A glycine held between two prolines is the most distinctive feature of this site. It lies in a loop on the surface of a phosphoesterase from Weissella, the target throughout. Proline is rigid and cannot donate a backbone hydrogen bond, while glycine has no side chain, so the loop offers a binder greasy ring faces with a stretch of exposed backbone between them.

Target sequence: MALEYLTFYQGNLATGFDYIYAKKVENHAFYINAPASLDAAIMDITAESFDFSQENQRNILTDKDLRQFSSVWQNITFQWPNIERQLELITADWQPEYQQQSPGPVKEWGLTVKRDNEEKPYQIIGYNDYPENFSQFVQWLNSYAGGKLR

The binder is a small protein of 88 residues, with helices and a four-stranded sheet, and the sheet faces the target.

Starting binder sequence: LSDRELLERVKRVLQRVLKRLKKKGEVKKYMAVIIGDALYVNFIARDDKEVTRLLRREADKRGYRLDVYLVEEMKGGWIFVSTQVEKA

Predicted complex (target, then binder):
């Protein structure tokens, strides 16, 4: 079952959200790490990719989007098999939802994964609550930023 | 009517208020989510007290108490507010 794309975000309303989007396009794969400080146009596109409660069908970047943001996209074609493997291993026991009451701002995160054998992507959403290995997942996913091979 | 269904109604009402205020530029961003038996509403506004007053009024009408538990100043005169809404 081949991975088509994944999206991940975390943050809160006050600080904004960091976004990661990784997508296979034919024989290549691309990755973007879009922190909350990044250009507003990139933020709007990545935010739409994570909002599956909307009827909006703009969850997939187009060739126009790739061209518009070419300076921030990384080619990760050779890392893609490892991303498929590590995603499955790291998130194997994750539940569809994590939530906990908390006195601070509501912290939110979400993971969306689309595989080629599935009609719909699956989504995990968290509010103030996390799987045990969440820090490992975030460190791993961020490790592709800046073109470093791991 | 279950307690969850009543709280969902309150969520929708408060979301309508916030959506209208966002279109007017009075609210920059907002979110609402039910966690357990409480509704959490966070928003960013310049006149945070007026927005809070409007939200509290709608909650009060329906037998819910809105508590502000965090207020934080942001750049540009924007204020971030966290609220919790539960049955009074």
């Amino acid at each position: 079952m081949a991975l088509e794309y994944l999206t991940f975000y975390q943050g809160n309303l006050a600080t904004g959200f960091d976004y990661i989007y990784a997508k296979k396009v034919e024989n290549h794969a691309f990755y973007i790490n879009a922190p909350a400080s990044l250009d507003a146009a990139i933020m709007d596109i990545t935010a739409e990719s994570f909002d599956f409660s909307q009827e909006n069908q703009r969850n997939i970047l187009t060739d126009k989007d790739l061209r518009q943001f070419s300076s921030v996209w990384q080619n990760i074609t050779f890392q893609w098999p490892n991303i498929e493997r590590q995603l499955e291993l790291i998130t194997a026991d994750w539940q569809p939802e994590y939530q906990q009451q908390s006195p601070g701002p509501v912290k939110e995160w979400g993971l969306t994964v689309k595989r080629d054998n599935e009609e719909k992507p699956y989504q995990i959403i968290g509010y103030n609550d996390y799987p045990e290995n969440f820090s490992q997942f975030v460190q791993w996913l961020n490790s592709y930023a800046g073109g470093k091979l791991r | 009517l279950s307690d969850r269904e009543l709280l969902e109604r309150v969520k929708r009402v408060l979301q309508r208020v916030l959506k209208r205020l966002k279109k007017k530029g009075e609210v920059k961003k907002y979110m609402a989510v039910i966690i357990g038996d409480a509704l959490y509403v966070n928003f960013i506004a310049r006149d945070d007290k007026e927005v809070t007053r409007l939200l509290r009024r709608e909650a009060d009408k329906r037998g819910y108490r809105l508590d502000v538990y965090l207020v934080e100043e942001m750049k540009g005169g924007w204020i971030f507010v966290s609220t919790q809404v539960e049955k009074a």

The distinctive glycine is the target's Gly104, flanked by Pro103 and Pro105. Around it lie Gln99, Gln100, Gln101 and Ser102 on one side and Val106 on the other, with Leu13, Ala14 and Tyr127 completing the surface. On the binder, Ile35 in strand 1 covers the glutamines and Tyr127, Tyr69 in strand 3 meets the Pro-Gly turn, and Phe80 in strand 4 rests on Leu13, Ala14 and Pro105. Both the structures and the binding outcomes described here are computed from models of the two proteins together; none has been measured. Each mutant is compared with the current lead, the best design so far, and replaces it only if predicted binding improves.

The first mutant carries two substitutions, Ala38 to Arg in strand 2 and Tyr69 to Trp in strand 3. Predicted binding stays about the same, and the starting design remains the current lead. In the lead, Tyr69 lies against the target's Pro103 and Gly104, and its side chain hydrogen-bonds to the backbone of Gly104. Trp69 keeps only the contact with Pro103. Residue 38 makes marginal contact with Gln101 either way, while the binder's Gln84 gains a hydrogen bond to the backbone of Ser102. That new bond may offset the lost one, though with two substitutions together neither can be judged alone.

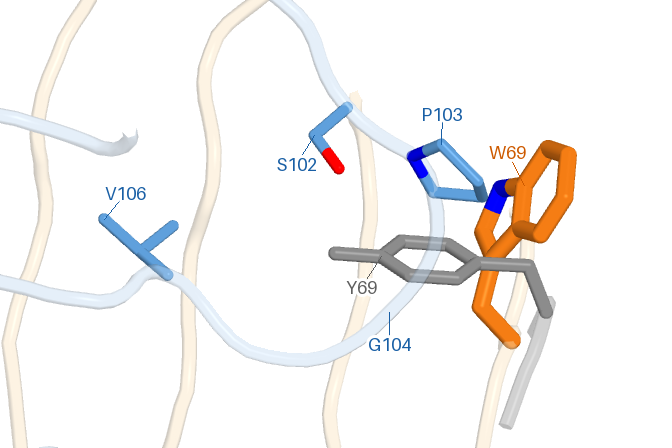
Tyr69 to Trp beside the target's Ser102, Pro103, Gly104 and Val106, with the old side chain in gray, the new one in orange and target residues in blue. Here and below, any dashes link polar atoms that lie close in one sampled model; a bond that most other predictions lack is treated as absent in the text.

The next mutant changes Ile35 to Phe, in the middle of strand 1. It is predicted to diminish binding severely, so the lead stands. Ile35 nestles against the target's Gln99, Gln100, Gln101 and Tyr127, and its backbone hydrogen-bonds to Gln101. With Phe35 the model finds no reliable placement of the binder, so there are no new contacts to compare. A plausible reason is size: the aromatic ring is bulkier than the isoleucine it replaces in a position with target residues on several sides.

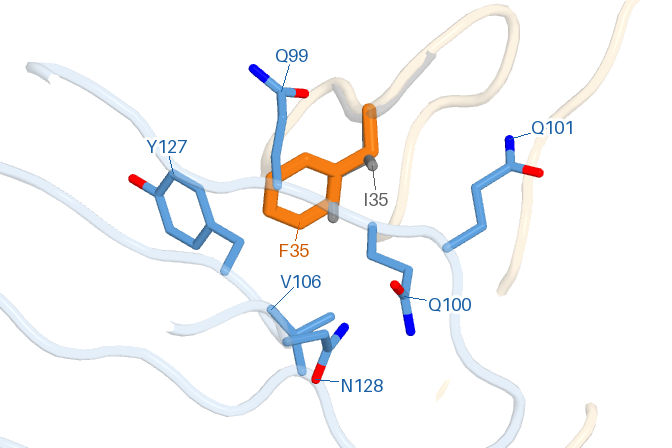
Ile35 to Phe, laid onto the earlier design's pose, with the target's Gln99, Gln100, Gln101, Val106, Tyr127 and Asn128.

In strand 2, Ile44 becomes Tyr. This substitution, too, is predicted to diminish binding by a large margin, and the lead is unchanged. Ile44 presses on the target's Leu13, one aliphatic side chain against another. The tyrosine mutant has no dependable modelled pose. Tyrosine is larger and brings a polar hydroxyl, and either property could make it a poor substitute beside a leucine.

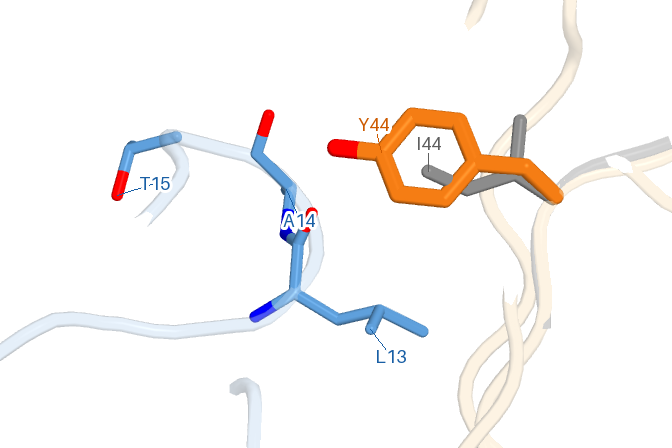
Ile44 to Tyr, laid onto the earlier design's pose, near the target's Leu13, Ala14 and Thr15.

Another mutant replaces Phe80, in strand 4, with Arg. Binding is predicted to fall drastically, and the lead is kept. Phe80 spans three nonpolar target residues, Leu13, Ala14 and Pro105. Once it is arginine, the complex can no longer be modelled with confidence. The likely problem is charge, since arginine brings a positive group to a surface that offers this position mainly hydrophobic contact.

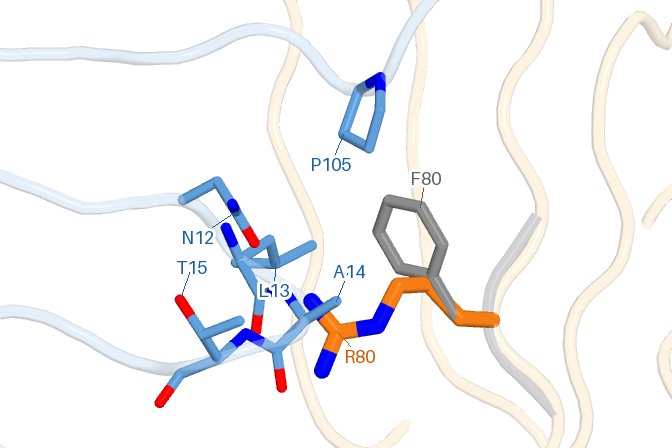
Phe80 to Arg, laid onto the earlier design's pose, with the target's Asn12, Leu13, Ala14, Thr15 and Pro105.

The following mutant pairs Glu50 to Lys, in helix 2, with Ile79 to Thr, in strand 4. Together they are predicted to boost binding, a plain improvement, and this mutant becomes the current lead. Neither position has a lasting contact with the target before or after the change. The interface therefore does not explain the gain, and the pair does not show which substitution matters. An effect on the binder itself is possible, but nothing here demonstrates it.

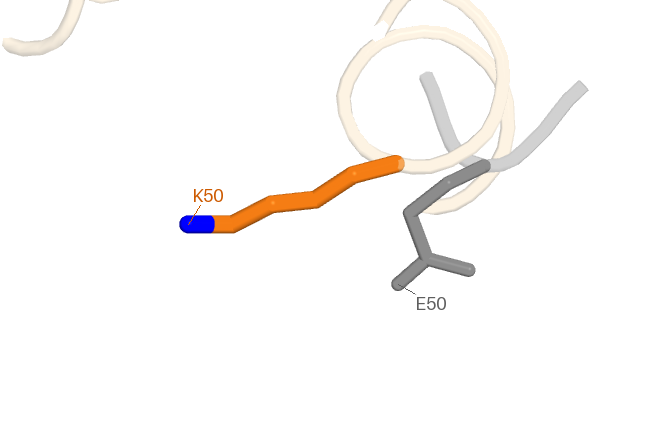
Glu50 to Lys in helix 2, where no target residue is close enough to be drawn.

Built on that new lead, the next mutant combines Lys29 to Ile and Val33 to Leu, both in strand 1. Predicted binding drops sharply, and the lead does not change. Lys29 lies along the target's Leu13, and Val33 sits against Val106 and Tyr127. The altered binder has no trustworthy pose. Isoleucine removes a positive charge and leucine alters the shape of a snug aliphatic contact, but the combination cannot say which change does the harm.

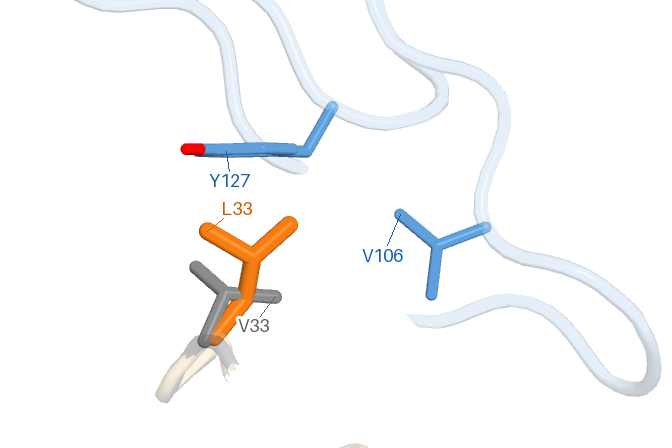
Val33 to Leu, laid onto the earlier design's pose, beside the target's Val106 and Tyr127.

Here Lys29 alone is changed, to His. The mutant is predicted to diminish binding strongly, and the lead holds. Lysine's long chain reaches along the target's Leu13; with histidine, the model no longer gives a confident arrangement. Histidine is shorter and usually carries little charge at neutral pH, so the length or the charge of lysine may be what is missed. This result shows that position 29 is sensitive by itself, although it leaves open how much Val33 to Leu contributed to the preceding failure.

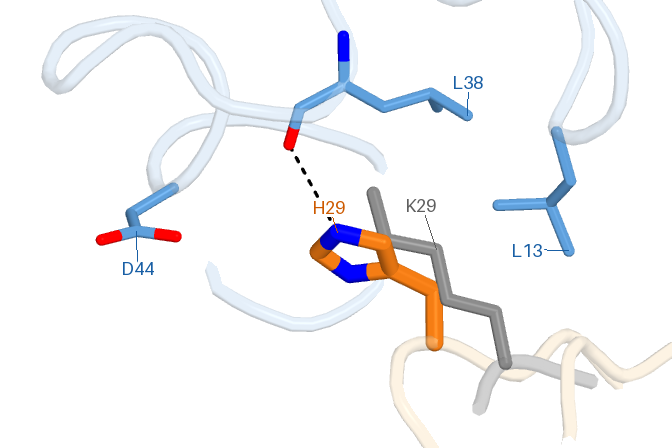
Lys29 to His, with the target's Leu13, Leu38 and Asp44.

Position 35 is now changed from Ile to Gln. Binding is again predicted to be far weaker, and the lead remains. In the lead, Ile35 still covers Gln99, Gln100, Gln101 and Tyr127 on the target, with its backbone bonded to Gln101. Glutamine might look like a natural partner for a row of glutamines, yet the mutant yields no settled pose. Polarity is the probable difficulty: a buried amide must give up water, and it gains only if it finds good partners in return.

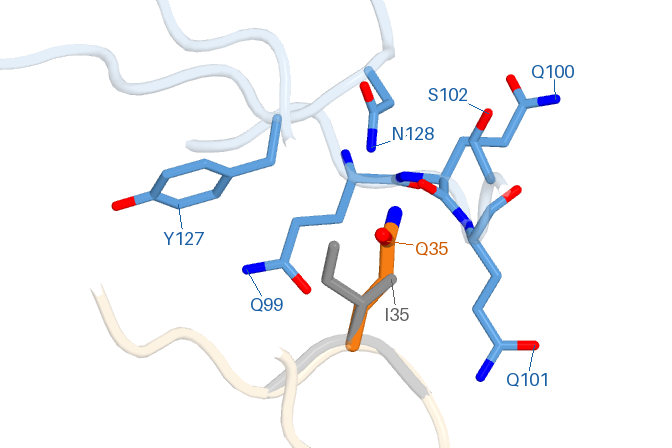
Ile35 to Gln, laid onto the earlier design's pose, near the target's Gln99, Gln100, Gln101, Ser102, Tyr127 and Asn128.

Ser82, in strand 4, becomes Ala. This mutant is predicted to boost binding and takes over as the current lead. The result is instructive because Ser82 had touched the target's Gly104 and hydrogen-bonded to its backbone through its side chain, whereas Ala82 has no lasting contact. Elsewhere, the binder's Tyr69 now bonds to the Gly104 backbone, Tyr40 bonds to Gln101 and Asn42 rests on Val106, while the Ile35 backbone loses its bond to Gln101. A smaller, nonpolar residue may allow neighboring side chains to serve the loop better.

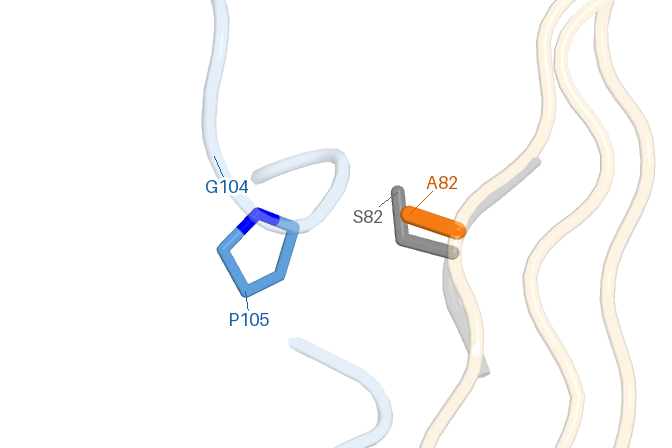
Ser82 to Ala, close to the target's Gly104 and Pro105.

At position 69 in strand 3, Tyr is replaced by Asp. The substitution is predicted to improve binding, and the mutant becomes the new lead. Asp69 does what Tyr69 did in the previous lead: it lies against the target's Pro103, and its side chain hydrogen-bonds to the backbone of Gly104. Around it, Val33 gains contact with Val106, and both Asp37 and the Ile35 backbone bond to Gln101. In exchange, Tyr40 loses its bond to Gln101 and Asn42 its contact with Val106. It seems that a compact polar group can serve this turn without an aromatic ring.

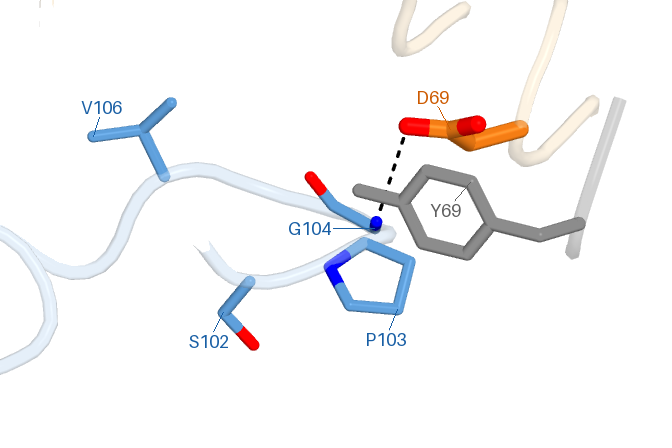
Tyr69 to Asp, with the target's Ser102, Pro103, Gly104 and Val106.

The mutant that follows changes Tyr40, in strand 2, to Lys. It is predicted to diminish binding, plainly though not drastically, and the lead stays in place. Tyr40 covers the target's Gln101 and Val106, and its side chain hydrogen-bonds to the backbone of Ser102. Lys40 keeps that bond and the contact with Val106 but gives up Gln101, and Asp69 loses its bond to the Gly104 backbone. Lysine's narrow chain probably covers less of the surface than the broad tyrosine ring.

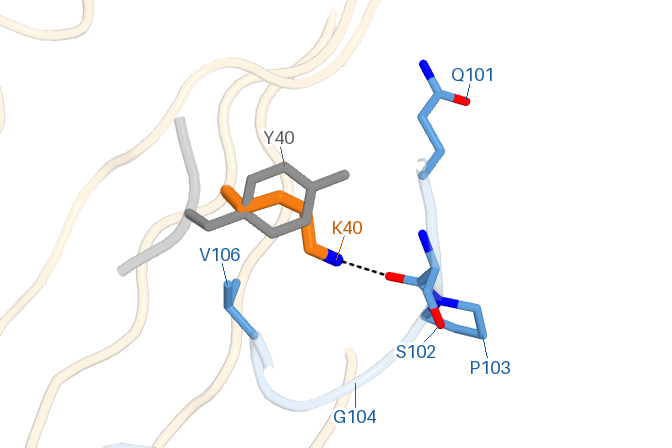
Tyr40 to Lys, near the target's Gln101, Ser102, Pro103, Gly104 and Val106.

Thr79, in strand 4, is returned to Ile. Predicted binding is essentially unaltered, and the lead is retained. Neither side chain has a lasting contact with the target, although Tyr40 loses its bond to the Ser102 backbone in the mutant. This result bears on the earlier pair: threonine at 79 gives no clear advantage here, which hints that Glu50 to Lys supplied much of that gain. The hint is indirect, because other residues have changed since.

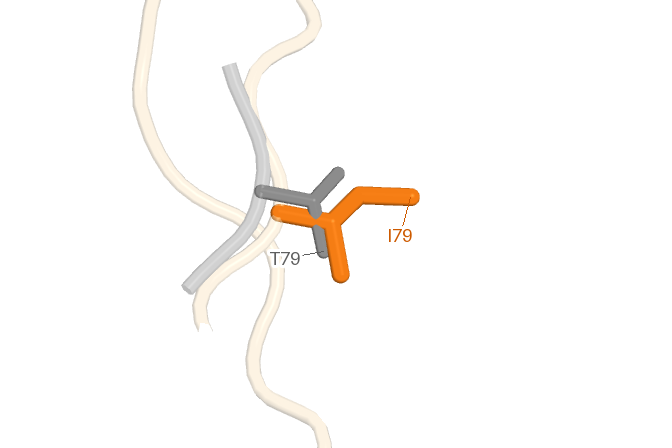
Thr79 to Ile in strand 4, where no target residue is close enough to be drawn.

Met74, in strand 3, is swapped for Leu. The prediction is close to neutral, and the lead is not replaced. Both side chains only graze the target's Ala14. They are also similar in size and hydrophobicity, so little change is to be expected at the edge of the contact.

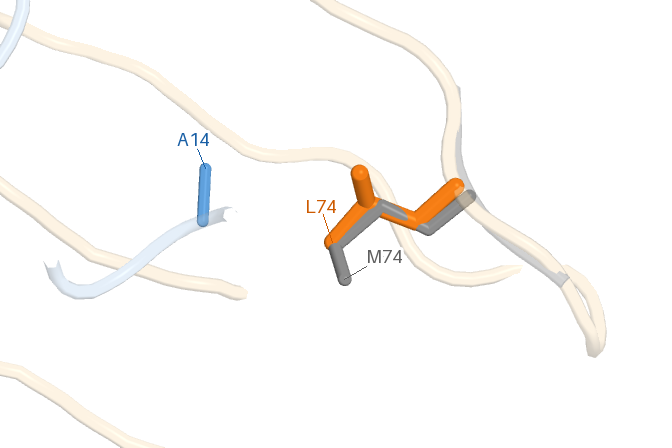
Met74 to Leu, beside the target's Ala14.

In strand 2, Phe43 gives way to Ile. Binding is predicted to be about equal, leaving the lead as it is. Residue 43 has only a glancing contact with the target's Leu13 in either form. Nearby, Asn42 gains contact with Leu13 and Val106, while Tyr40 loses its bond to the Ser102 backbone. These shifts may roughly cancel.

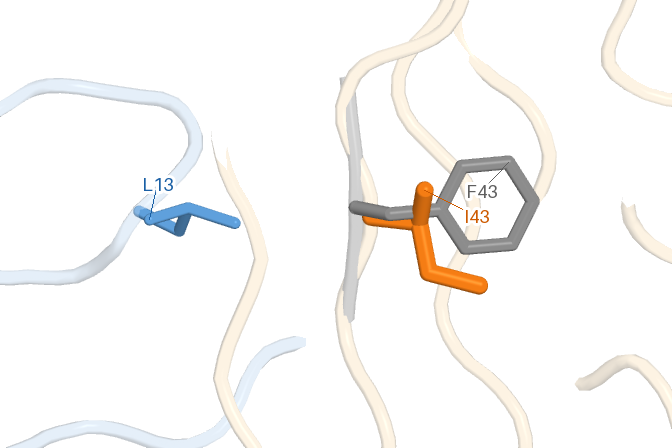
Phe43 to Ile, near the target's Leu13.

One more strand 1 mutant carries Tyr30 to Lys. It shows no meaningful change in predicted binding, and the lead persists. Tyr30 sits at the margin, brushing the target's Leu13, and Lys30 does the same. A switch from an aromatic to a charged residue is a large chemical change, but it probably costs little where the side chain is scarcely engaged.

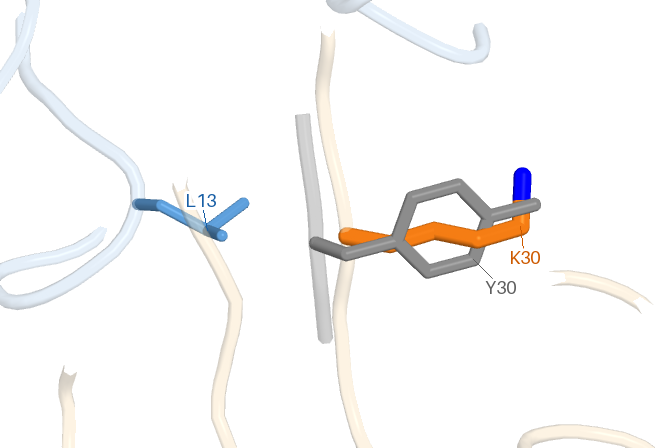
Tyr30 to Lys, with the target's Leu13.

Two substitutions come together in the next mutant: Met31 to Glu, in strand 1, and Phe80 to Leu, in strand 4. They are predicted to diminish binding, and the lead is unaffected. Met31 rests on the target's Val106. Glu31 touches Leu13 and Val106 and bonds to the Val106 backbone through its side chain, but it also brings its negative charge near the target's Glu108. Leu80 keeps Pro105 and loses Leu13 and Ala14. Asn42 and Asp69 also lose their bonds to the backbones of Val106 and Gly104. Repulsion between like charges and reduced hydrophobic cover could both contribute, and their shares cannot be separated.

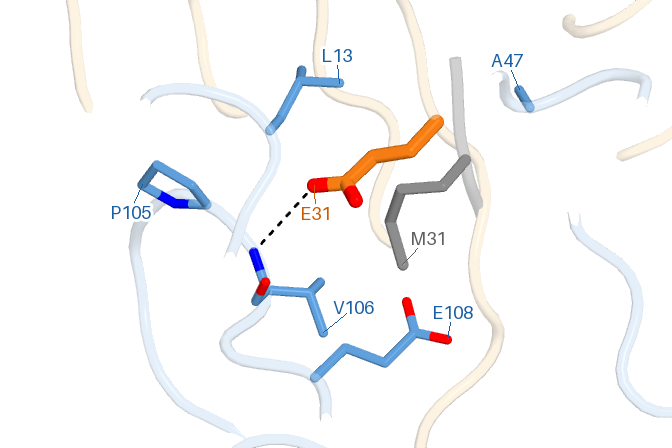
Met31 to Glu, close to the target's Leu13, Ala47, Pro105, Val106 and Glu108.

The mutant considered next has Ile35 to Gln together with Asp37 to Asn, in the loop after strand 1. Predicted binding collapses, and the lead survives. Ile35 covers the target's glutamines and Tyr127, while Asp37 hydrogen-bonds to Gln101; the mutant has no convincing pose in which to look for either contact. Glutamine at 35 was already severely unfavorable alone, and its polarity remains the likeliest reason. Whether asparagine at 37 adds harm is unknown, but it does not rescue the binder.

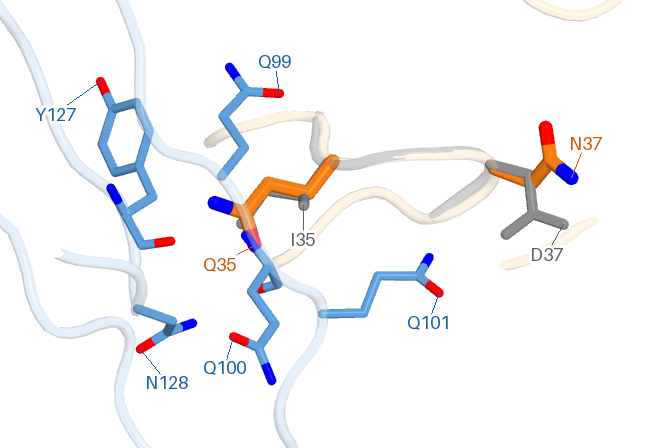
Ile35 to Gln and Asp37 to Asn, laid onto the earlier design's pose, with the target's Gln99, Gln100, Gln101, Tyr127 and Asn128.

Met74 is changed once more, this time to Ile. Predicted binding barely moves, and the lead is kept. The slight contact with the target's Ala14 disappears altogether. Since that contact was marginal to begin with, its loss probably matters little.

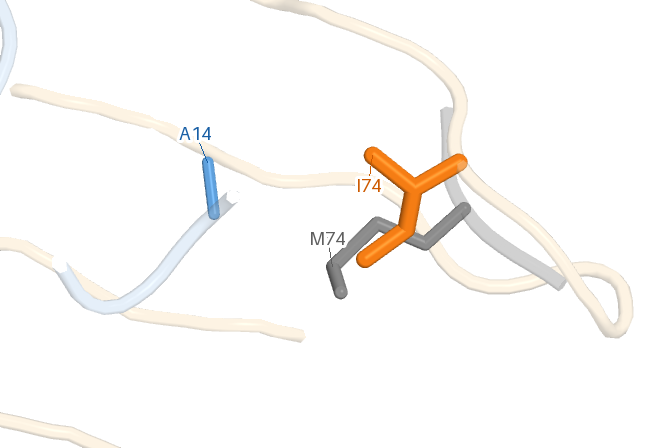
Met74 to Ile, near the target's Ala14.

The overall best design is therefore the lead established by Tyr69 to Asp. It differs from the starting binder by Glu50 to Lys, Ile79 to Thr, Ser82 to Ala and Tyr69 to Asp, and its predicted binding is far better than the start's.

Final binder sequence: LSDRELLERVKRVLQRVLKRLKKKGEVKKYMAVIIGDALYVNFIARDDKKVTRLLRREADKRGYRLDVDLVEEMKGGWTFVATQVEKA

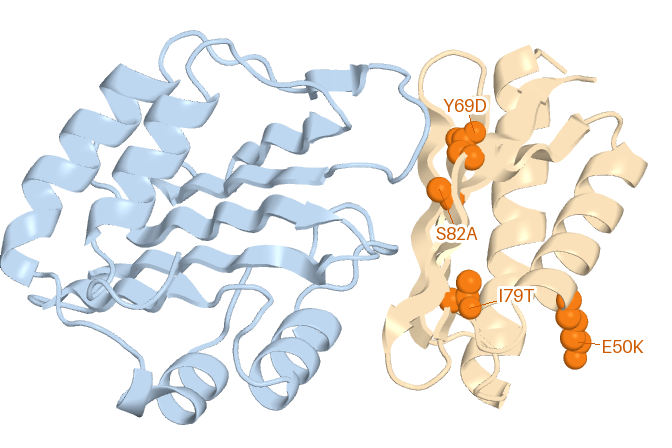
The whole final complex, with the target in pale blue, the binder in pale orange and the side chains that differ from the start as orange spheres.

Taken together, the predictions favor a binder that gives this target a snug hydrophobic face with a few well-placed polar groups. Position 35 should remain isoleucine against the glutamines and Tyr127, as both a larger aromatic and a polar amide are predicted to fail there. Position 44 favors isoleucine over tyrosine beside Leu13. Position 80 favors phenylalanine across Leu13, Ala14 and Pro105; arginine is strongly disfavored, while leucine was tried only alongside another change. Lysine is preferred at 29, where histidine alone is severely unfavorable.

Around the Pro-Gly-Pro turn, the predictions favor a compact polar residue at 69 that can reach the Gly104 backbone, with small, nonpolar alanine at 82. Tyrosine at 40 is better than lysine, probably for its broader cover. Valine at 33 and methionine at 31 both meet Val106, but their replacements were tested only in combination, so keeping them is a cautious choice. The same caution applies to Asp37, which bonds to Gln101. Positions 30, 43 and 74 touch only the margin and tolerate the changes tried. Lysine at 50 belongs to a favorable pair, though no contact explains why. Above all, the predictions advise against placing charge or extra bulk in the hydrophobic contacts at the center, and against negative charge near Glu108, where the evidence is suggestive but not isolated.